# Designing a minibinder against a bacterial helix-turn-helix domain protein

The target is a bacterial helix-turn-helix domain protein.

Target sequence: MEVGEINPWLFQVEPYLGESLSHFLGRFRRANDLTTTGLGKAAGVGGAISRWEKFRFNPPPSRQQLEALAKVVGVDADRLEQMLPPAGVGMNLEPIRLCAACYVESPCHRIEWQFKVTQGCQHHHLSLLSECPNCGARFKVPALWVDGWCQRCFLPFGEMIEHQKRI

Starting binder sequence: SEKEQSKLFKSLFIERLEEAKQMAKDNGDDDMADLTQDVITLLSGDLTREEFVDIVKNNPDVIRVRQQRREYEREARRRGYLQ

Folding the sequences together gives this model.
């Protein structure tokens, strides 16, 4: 299979612009009824899928690992690399942060929300939420974001926009 | 190899269907468990790769089984059984 070709055994999932690898891998696994172990085995990267979904990029995915994943998910390795933090960028693994306004426009977690230098949403000039404004629950890792709502009280992320502050 | 890859993906998919069948049983949905078993039986038969893939992607019963599994998983997360 050449890079960019659809794997005939699998459903295609197209990444969103700016989407984090964690969120993309979760969406891909659910579309294809795969566990993290199943995808790791299929791509030949073993336990790396679980680590990458949790933003554990030290060490970063190797080029060979990205190319192996690309063949399985049908997305160019260069495109997958765009879902990773740039080299040298400090990351906060927790809390998971969210711009609800962005989520309404493009329902994905964006990698820049986890950068230490990110002060807020640069697209909407709004603060990032780190917890559900209704119940206080912290957001789960984006690989687990199934329906775009608070996992505790089920407030949709789109209804959280009014709780973001202008910055 | 292509032969090894085909064996892997077929086994992964059937394994997930066996889990879906068990989820239906755990939820008391005997009709869905029976439907899931019918799908497992169909996909375990002597199929070419193309036939297998076509059934997985387009068969209405497979689509229904997969959708119901997602609903069971969503419900399990709500109740705290699954992350």
């Amino acid at each position: 299979m050449e890079v960019g070709e659809i794997n005939p055994w699998l459903f295609q999932v197209e990444p969103y612009l700016g989407e984090s690898l964690s969120h993309f891998l979760g969406r891909f696994r659910r579309a294809n009824d795969l566990t993290t172990t199943g995808l790791g085995k299929a791509a030949g990267v073993g336990g790396a899928i679980s680590r990458w979904e949790k933003f554990r990029f030290n060490p970063p995915p190797s080029r060979q690992q990205l190319e192996a994943l690309a063949k399985v998910v049908g997305v160019d390795a260069d495109r997958l690399e765009q879902m990773l933090p740039p080299a040298g960028v400090g990351m906060n693994l927790e809390p998971i942060r969210l711009c609800a306004a962005c989520y309404v426009e493009s329902p994905c977690h964006r990698i820049e929300w986890q950068f230490k230098v990110t002060q807020g949403c640069q697209h909407h000039h709004l603060s990032l939420l780190s917890e559900c404004p209704n119940c206080g629950a912290r957001f789960k890792v984006p690989a687990l974001w199934v329906d775009g709502w608070c996992q505790r009280c089920f407030l949709p992320f789109g209804e959280m926009i009014e709780h973001q502050k202008r910055i | 190899s292509e032969k090894e890859q085909s064996k892997l993906f077929k086994s992964l998919f059937i394994e997930r269907l066996e889990e879906a069948k068990q989820m239906a049983k755990d939820n008391g949905d005997d009709d869905m468990a029976d439907l899931t078993q019918d799908v497992i039986t169909l996909l375990s038969g002597d199929l070419t790769r193309e036939e297998f893939v076509d059934i997985v992607k387009n068969n209405p019963d497979v689509i229904r089984v997969r959708q119901q599994r997602r609903e069971y998983e969503r419900e399990a997360r709500r109740r705290g059984y699954l992350q």

All structures and binding effects here are computed predictions, not experimental measurements.

## The target's D33 and W149 regions

How would you characterise the effect of the binder substitution R16D on binding?

Result: Strongly unfavourable; predicted binding suffers greatly. R16, in binder helix 1, lies against target D33 and hydrogen-bonds to its backbone. With aspartate there, no reliable bound arrangement emerges. A short, negative side chain probably cannot reach that backbone, and may be repelled by D33.

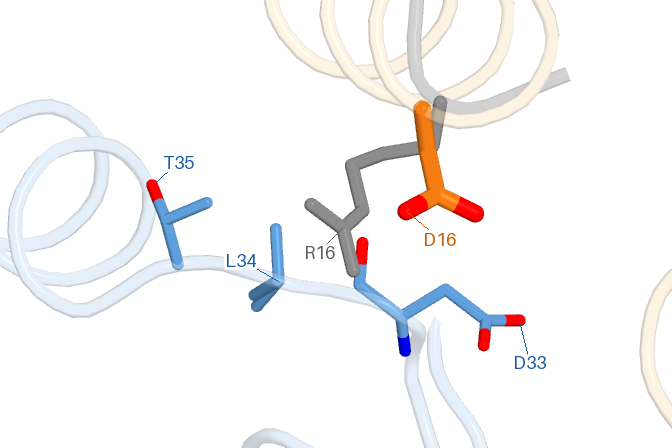
R16D beside target D33, L34 and T35, with the old side chain gray, the new one orange and target residues blue. Only one of the repeated predictions is pictured each time, with dashes for its possible hydrogen bonds; the description keeps to bonds found in a majority of the models.

Does F13Y/R74Y give the target a stronger partner than the starting design?

Result: No, a weaker one is predicted. In helix 1, binder F13 only grazes target D33, whereas tyrosine hydrogen-bonds to it and also meets target L10. In helix 4, binder Y74 stays against target W149 but loses arginine's salt bridge to target D147. That loss may outweigh the gains, though this candidate cannot separate the two substitutions.

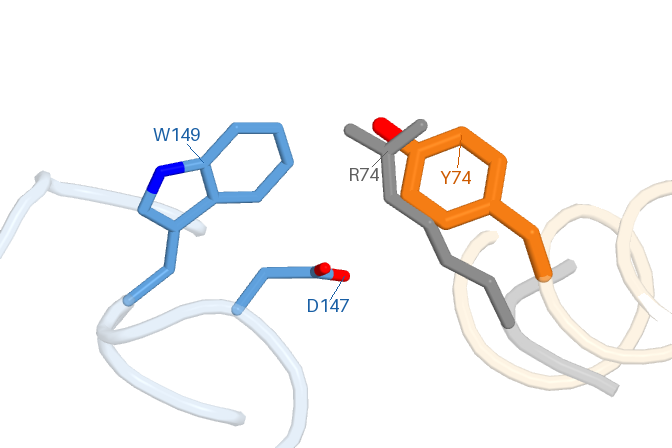
R74Y with target D147 and W149.

Does the binder bind better with R16E/R66Y?

Result: No, it is predicted to bind far worse. Binder R16 holds the backbone of target D33, while R66, in helix 4, forms a salt bridge with D33, touches target F11 and hydrogen-bonds to the backbone of target A31. The candidate cannot be placed on the target with confidence. Removing two positive charges near an aspartate and adding a negative one is a plausible cause.

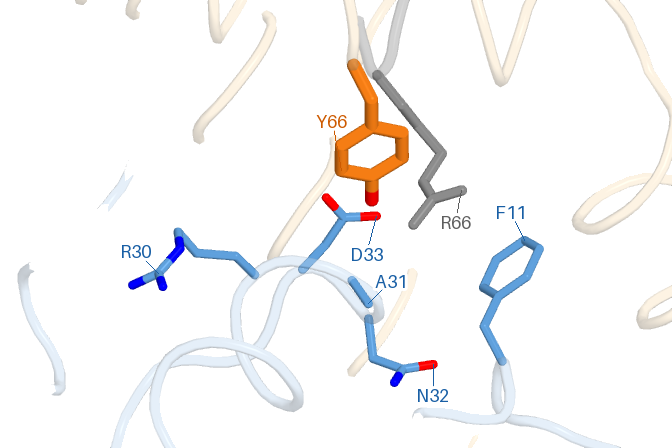
R66Y, laid onto the earlier design's pose, near target F11, A31 and D33.

## The target's W9 loop and the stretch from D33 to A42

Is K57R good or bad for binding?

Result: Good; predicted binding improves. At this position in binder helix 3, both side chains hydrogen-bond to the backbone of target P8 and L10 and rest on target F11. Packing against L10 is lost, while binder Q83 gains a contact with target L144. Arginine's broad guanidinium group may suit the backbone oxygens better, although the contacts show no clear cause. K57R is carried forward in the best design so far.

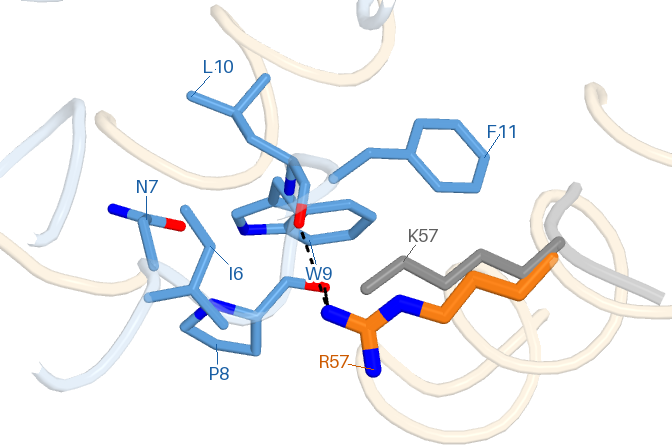
K57R along target residues I6 to F11.

Should F9Q be considered a gain-of-binding substitution?

Result: No, it is expected to lose a great deal of binding. F9, in binder helix 1, sits against target N7, W9 and A42, bridging a loop and a helix. With glutamine, the model finds no dependable complex. The site seems to need a nonpolar surface that a flexible amide cannot supply.

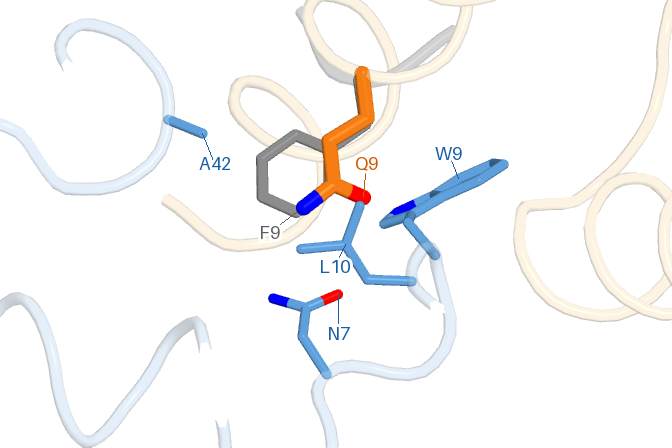
F9Q, laid onto the earlier design's pose, among target N7, W9, L10 and A42.

Is it true that R16Q would impair recognition of the target?

Result: True; modelled recognition is severely impaired. In the best design so far, binder R16 touches target D33 and T35 and bonds to the D33 backbone. The glutamine candidate has no trustworthy binding position. Since glutamine is neutral, repulsion cannot explain every loss here; arginine's reach or positive charge probably matters in itself.

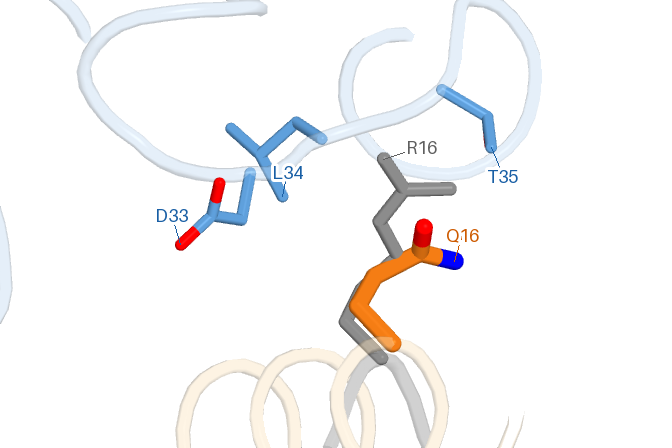
R16Q with target D33, L34 and T35.

## The target's L34, L144 and P8 surroundings

What effect does L12I/R78L have on binding?

Result: A very unfavourable one, by prediction. L12, in binder helix 1, packs against target L34 and G38, while isoleucine only brushes these and target A42. In helix 4, binder L78 keeps arginine's contact with target F154 but carries no charge. Binder Q83 also leaves target L144. Looser packing at position 12 may contribute, but neither substitution can be blamed alone.

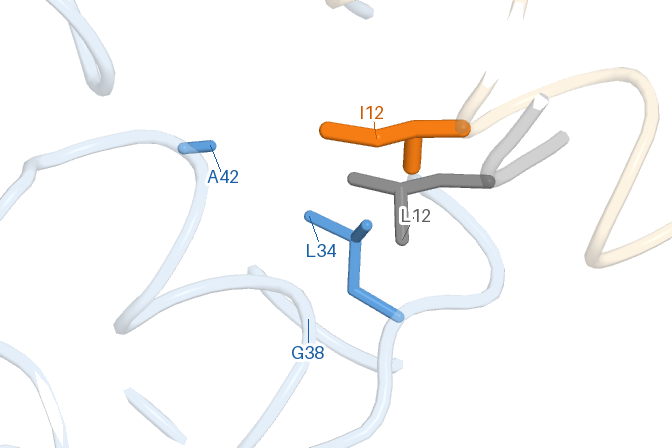
L12I with target L34, G38 and A42.

Would Q83Y give the target a stronger partner than the best design so far?

Result: No, a much weaker one in the model. Binder Q83, in the loop that ends the chain, touches target L144, and so does tyrosine. The contacts do not explain this large drop.

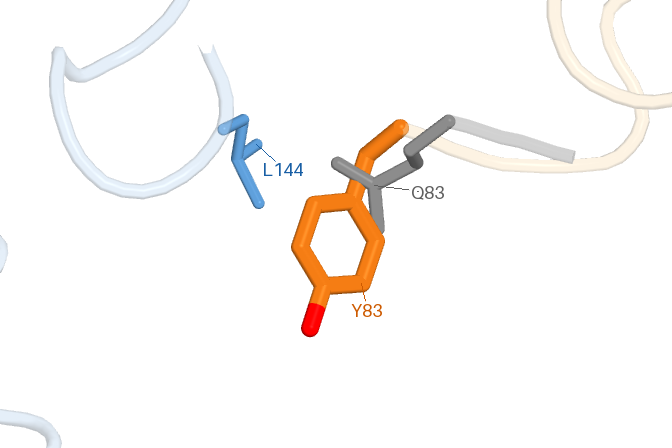
Q83Y next to target L144.

Does the binder hold the target better with R49H?

Result: No, computed binding is far worse. R49, in binder helix 3, lies against target P8 and W9. Histidine keeps P8 and adds a hydrogen bond to its backbone, but gives up W9, and binder Q83 loses target L144. A long cationic side chain suits a tryptophan ring, and that contact may be worth more than the new bond.

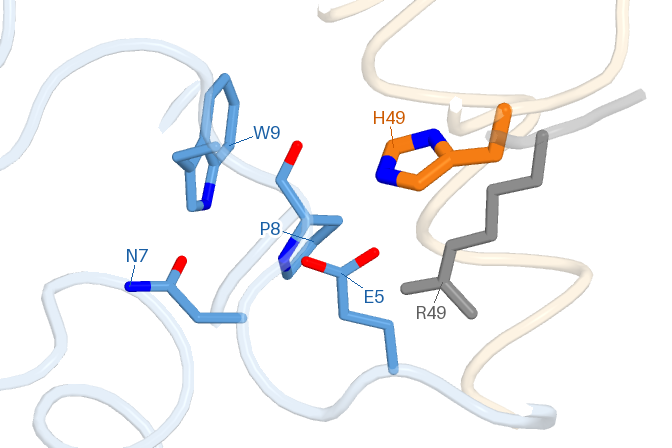
R49H near target N7, P8 and W9.

Good or bad for binding: L12F?

Result: Very bad, according to the prediction. Phenylalanine touches target L34 and G38 as leucine does, but binder R16, one helical turn away, loses its bond to the target D33 backbone and its contact with target T35. The larger ring may push this part of helix 1 out of position.

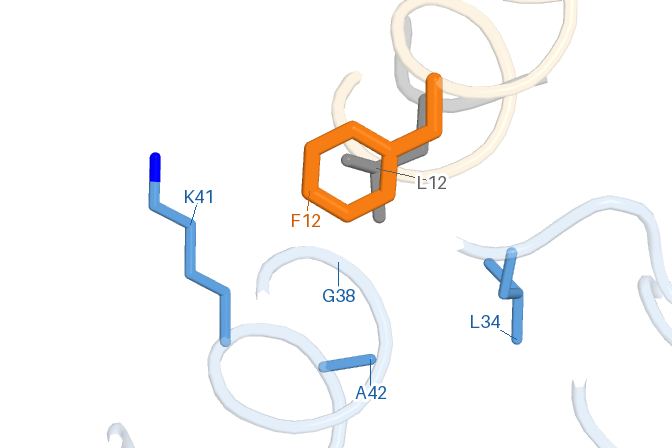
L12F among target L34, G38, K41 and A42.

## Around target W9, F11, L34 and D147

Does S6N/F13W count as a gain-of-binding candidate?

Result: Yes, it gains predicted binding. In binder helix 1, N6 touches and hydrogen-bonds to target W9, as serine does in the best design so far. Where binder F13 meets only target D33, tryptophan also reaches target F11 and N32 and bonds to the W9 backbone. Binder R70 loses its salt bridge with D33 and its bond to the target R30 backbone.

The broad indole ring, with its NH donor, may tie two stretches of the target together, although neither substitution is tested alone. Both join K57R in the best design so far.

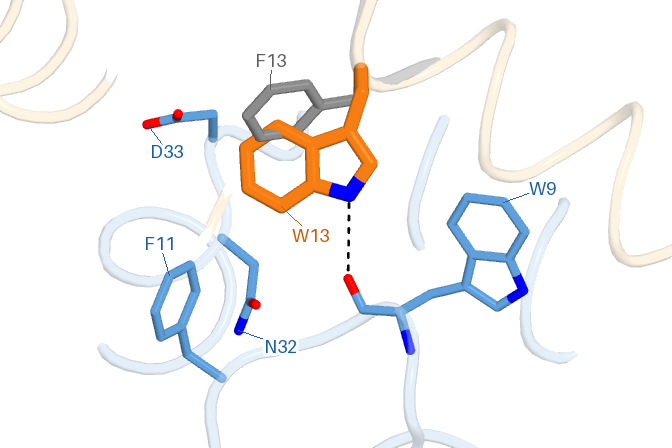
F13W with target W9, F11, N32 and D33.

R74Y on its own would impair recognition of the target: true or not?

Result: True; recognition is predicted to suffer. Tyrosine at binder position 74 still touches target D147 and W149, but cannot form the salt bridge to D147. This suggests that the charge pair matters, and its loss could also account for the earlier F13Y/R74Y result.

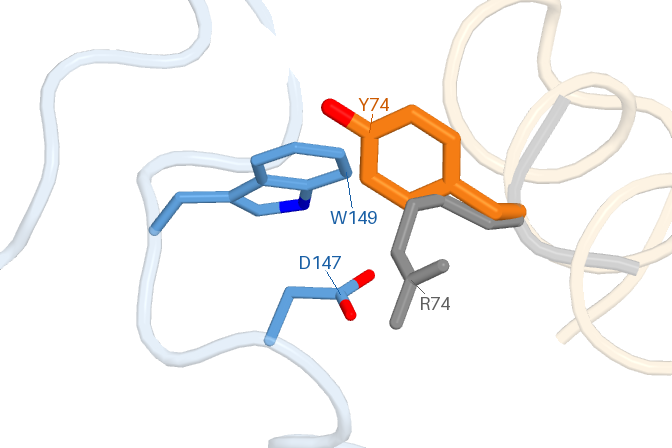
R74Y beside target D147 and W149.

How would you describe the effect of L12Q/L82S?

Result: Highly unfavourable; modelled binding falls sharply. Binder Q12 keeps target G38 but loses target L34, and binder R16 loses its bond to the target D33 backbone. In the binder's tail, serine gives up L82's faint contact with target K140, while binder Y81 picks up target Q151. The substitutions are not separated, but all three candidates altering position 12 are consistent with a need for leucine's shape and nonpolar character.

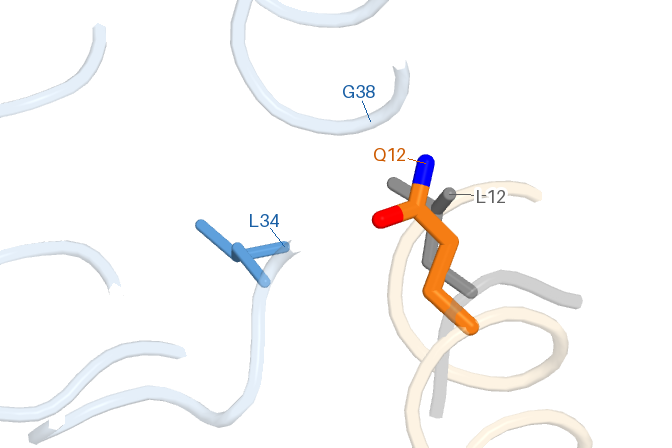
L12Q with target L34 and G38.

Does R57L make a stronger partner than the best design so far?

Result: No, a weaker one is expected. Leucine still rests on target F11, but its side chain cannot replace arginine's hydrogen bond to the target L10 backbone. Binder W13 gains a contact with L10, while binder R16 loses target T35 and binder V56 loses F11. Nonpolar packing alone appears to be insufficient here.

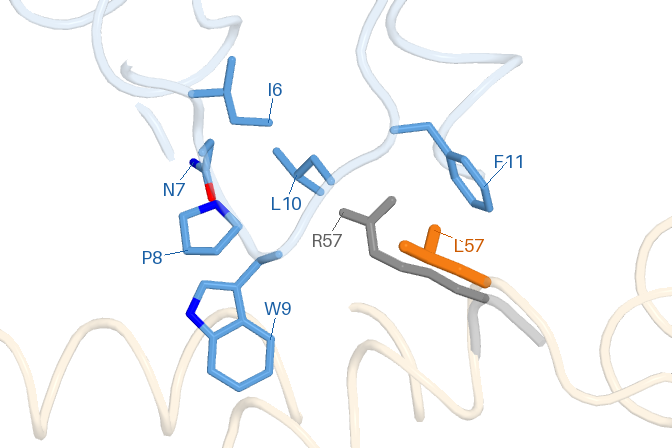
R57L along target residues I6 to F11.

Does the binder bind better with N6L?

Result: No, far worse in the prediction. Leucine stays against target W9 but loses the hydrogen bond that both serine and asparagine can make. Binder K10 also leaves W9, and binder W13 loses its bond to the W9 backbone and its contact with target N32. A small polar residue at position 6 probably helps seat this whole group.

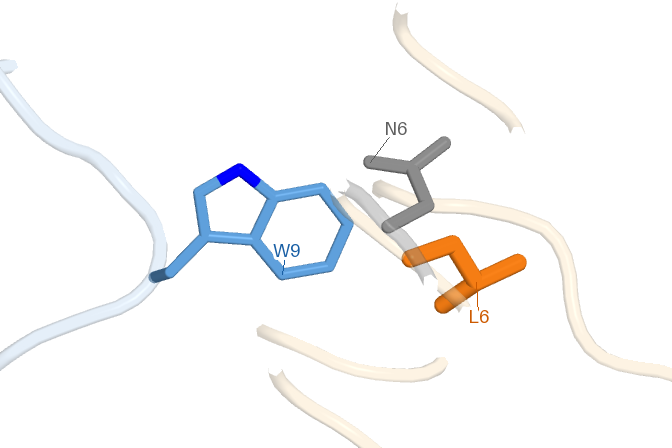
N6L next to target W9.

Is F9I/R77V good or bad for binding?

Result: Bad, with a large predicted loss. Binder I9 keeps target W9 and L10 and gains target N7, but no longer reaches target A42. In binder helix 4, V77 touches target Q151 in place of V146, and R66 adds packing against target D33. Losing the bridge to A42 would fit the F9Q result, but R77V may share the responsibility.

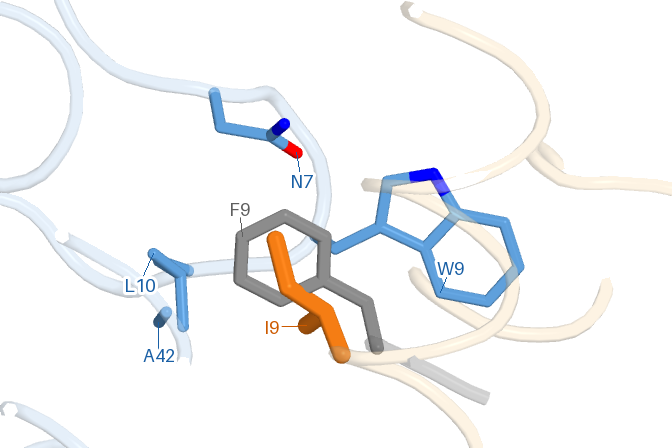
F9I among target N7, W9, L10 and A42.

## The whole interface

The best design overall carries S6N/F13W/K57R. It is predicted to bind far better than the starting design, and its interface is modelled with confidence.

Final binder sequence: SEKEQNKLFKSLWIERLEEAKQMAKDNGDDDMADLTQDVITLLSGDLTREEFVDIVRNNPDVIRVRQQRREYEREARRRGYLQ

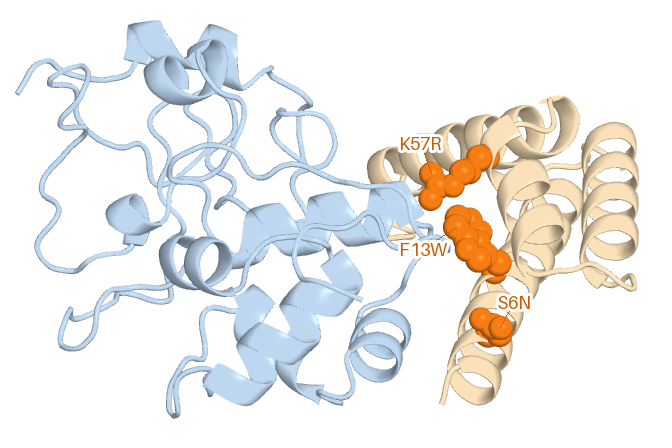
The final complex, with the target pale blue, the binder pale orange and side chains that differ from the start as orange spheres.

So what does this target want from a binder? Around target W9 and F11, the predictions favour close packing combined with hydrogen bonds. On the binder, that means a small polar residue at position 6, phenylalanine at 9, arginine at 49 and 57, and tryptophan at 13, whose benefit is seen only together with N6.

Near target D33, they favour binder R16 and the salt bridge from R66, though R66 is never changed alone. Binder L12 suits target L34 and G38, and binder R74 supplies the positive charge for target D147. Glutamine is preferred to tyrosine at binder position 83, for no evident reason.

The predictions disfavour acidic residues or glutamine at binder position 16, a polar replacement for F9, extra bulk at 12, and leucine where positions 6 and 57 offer hydrogen bonds.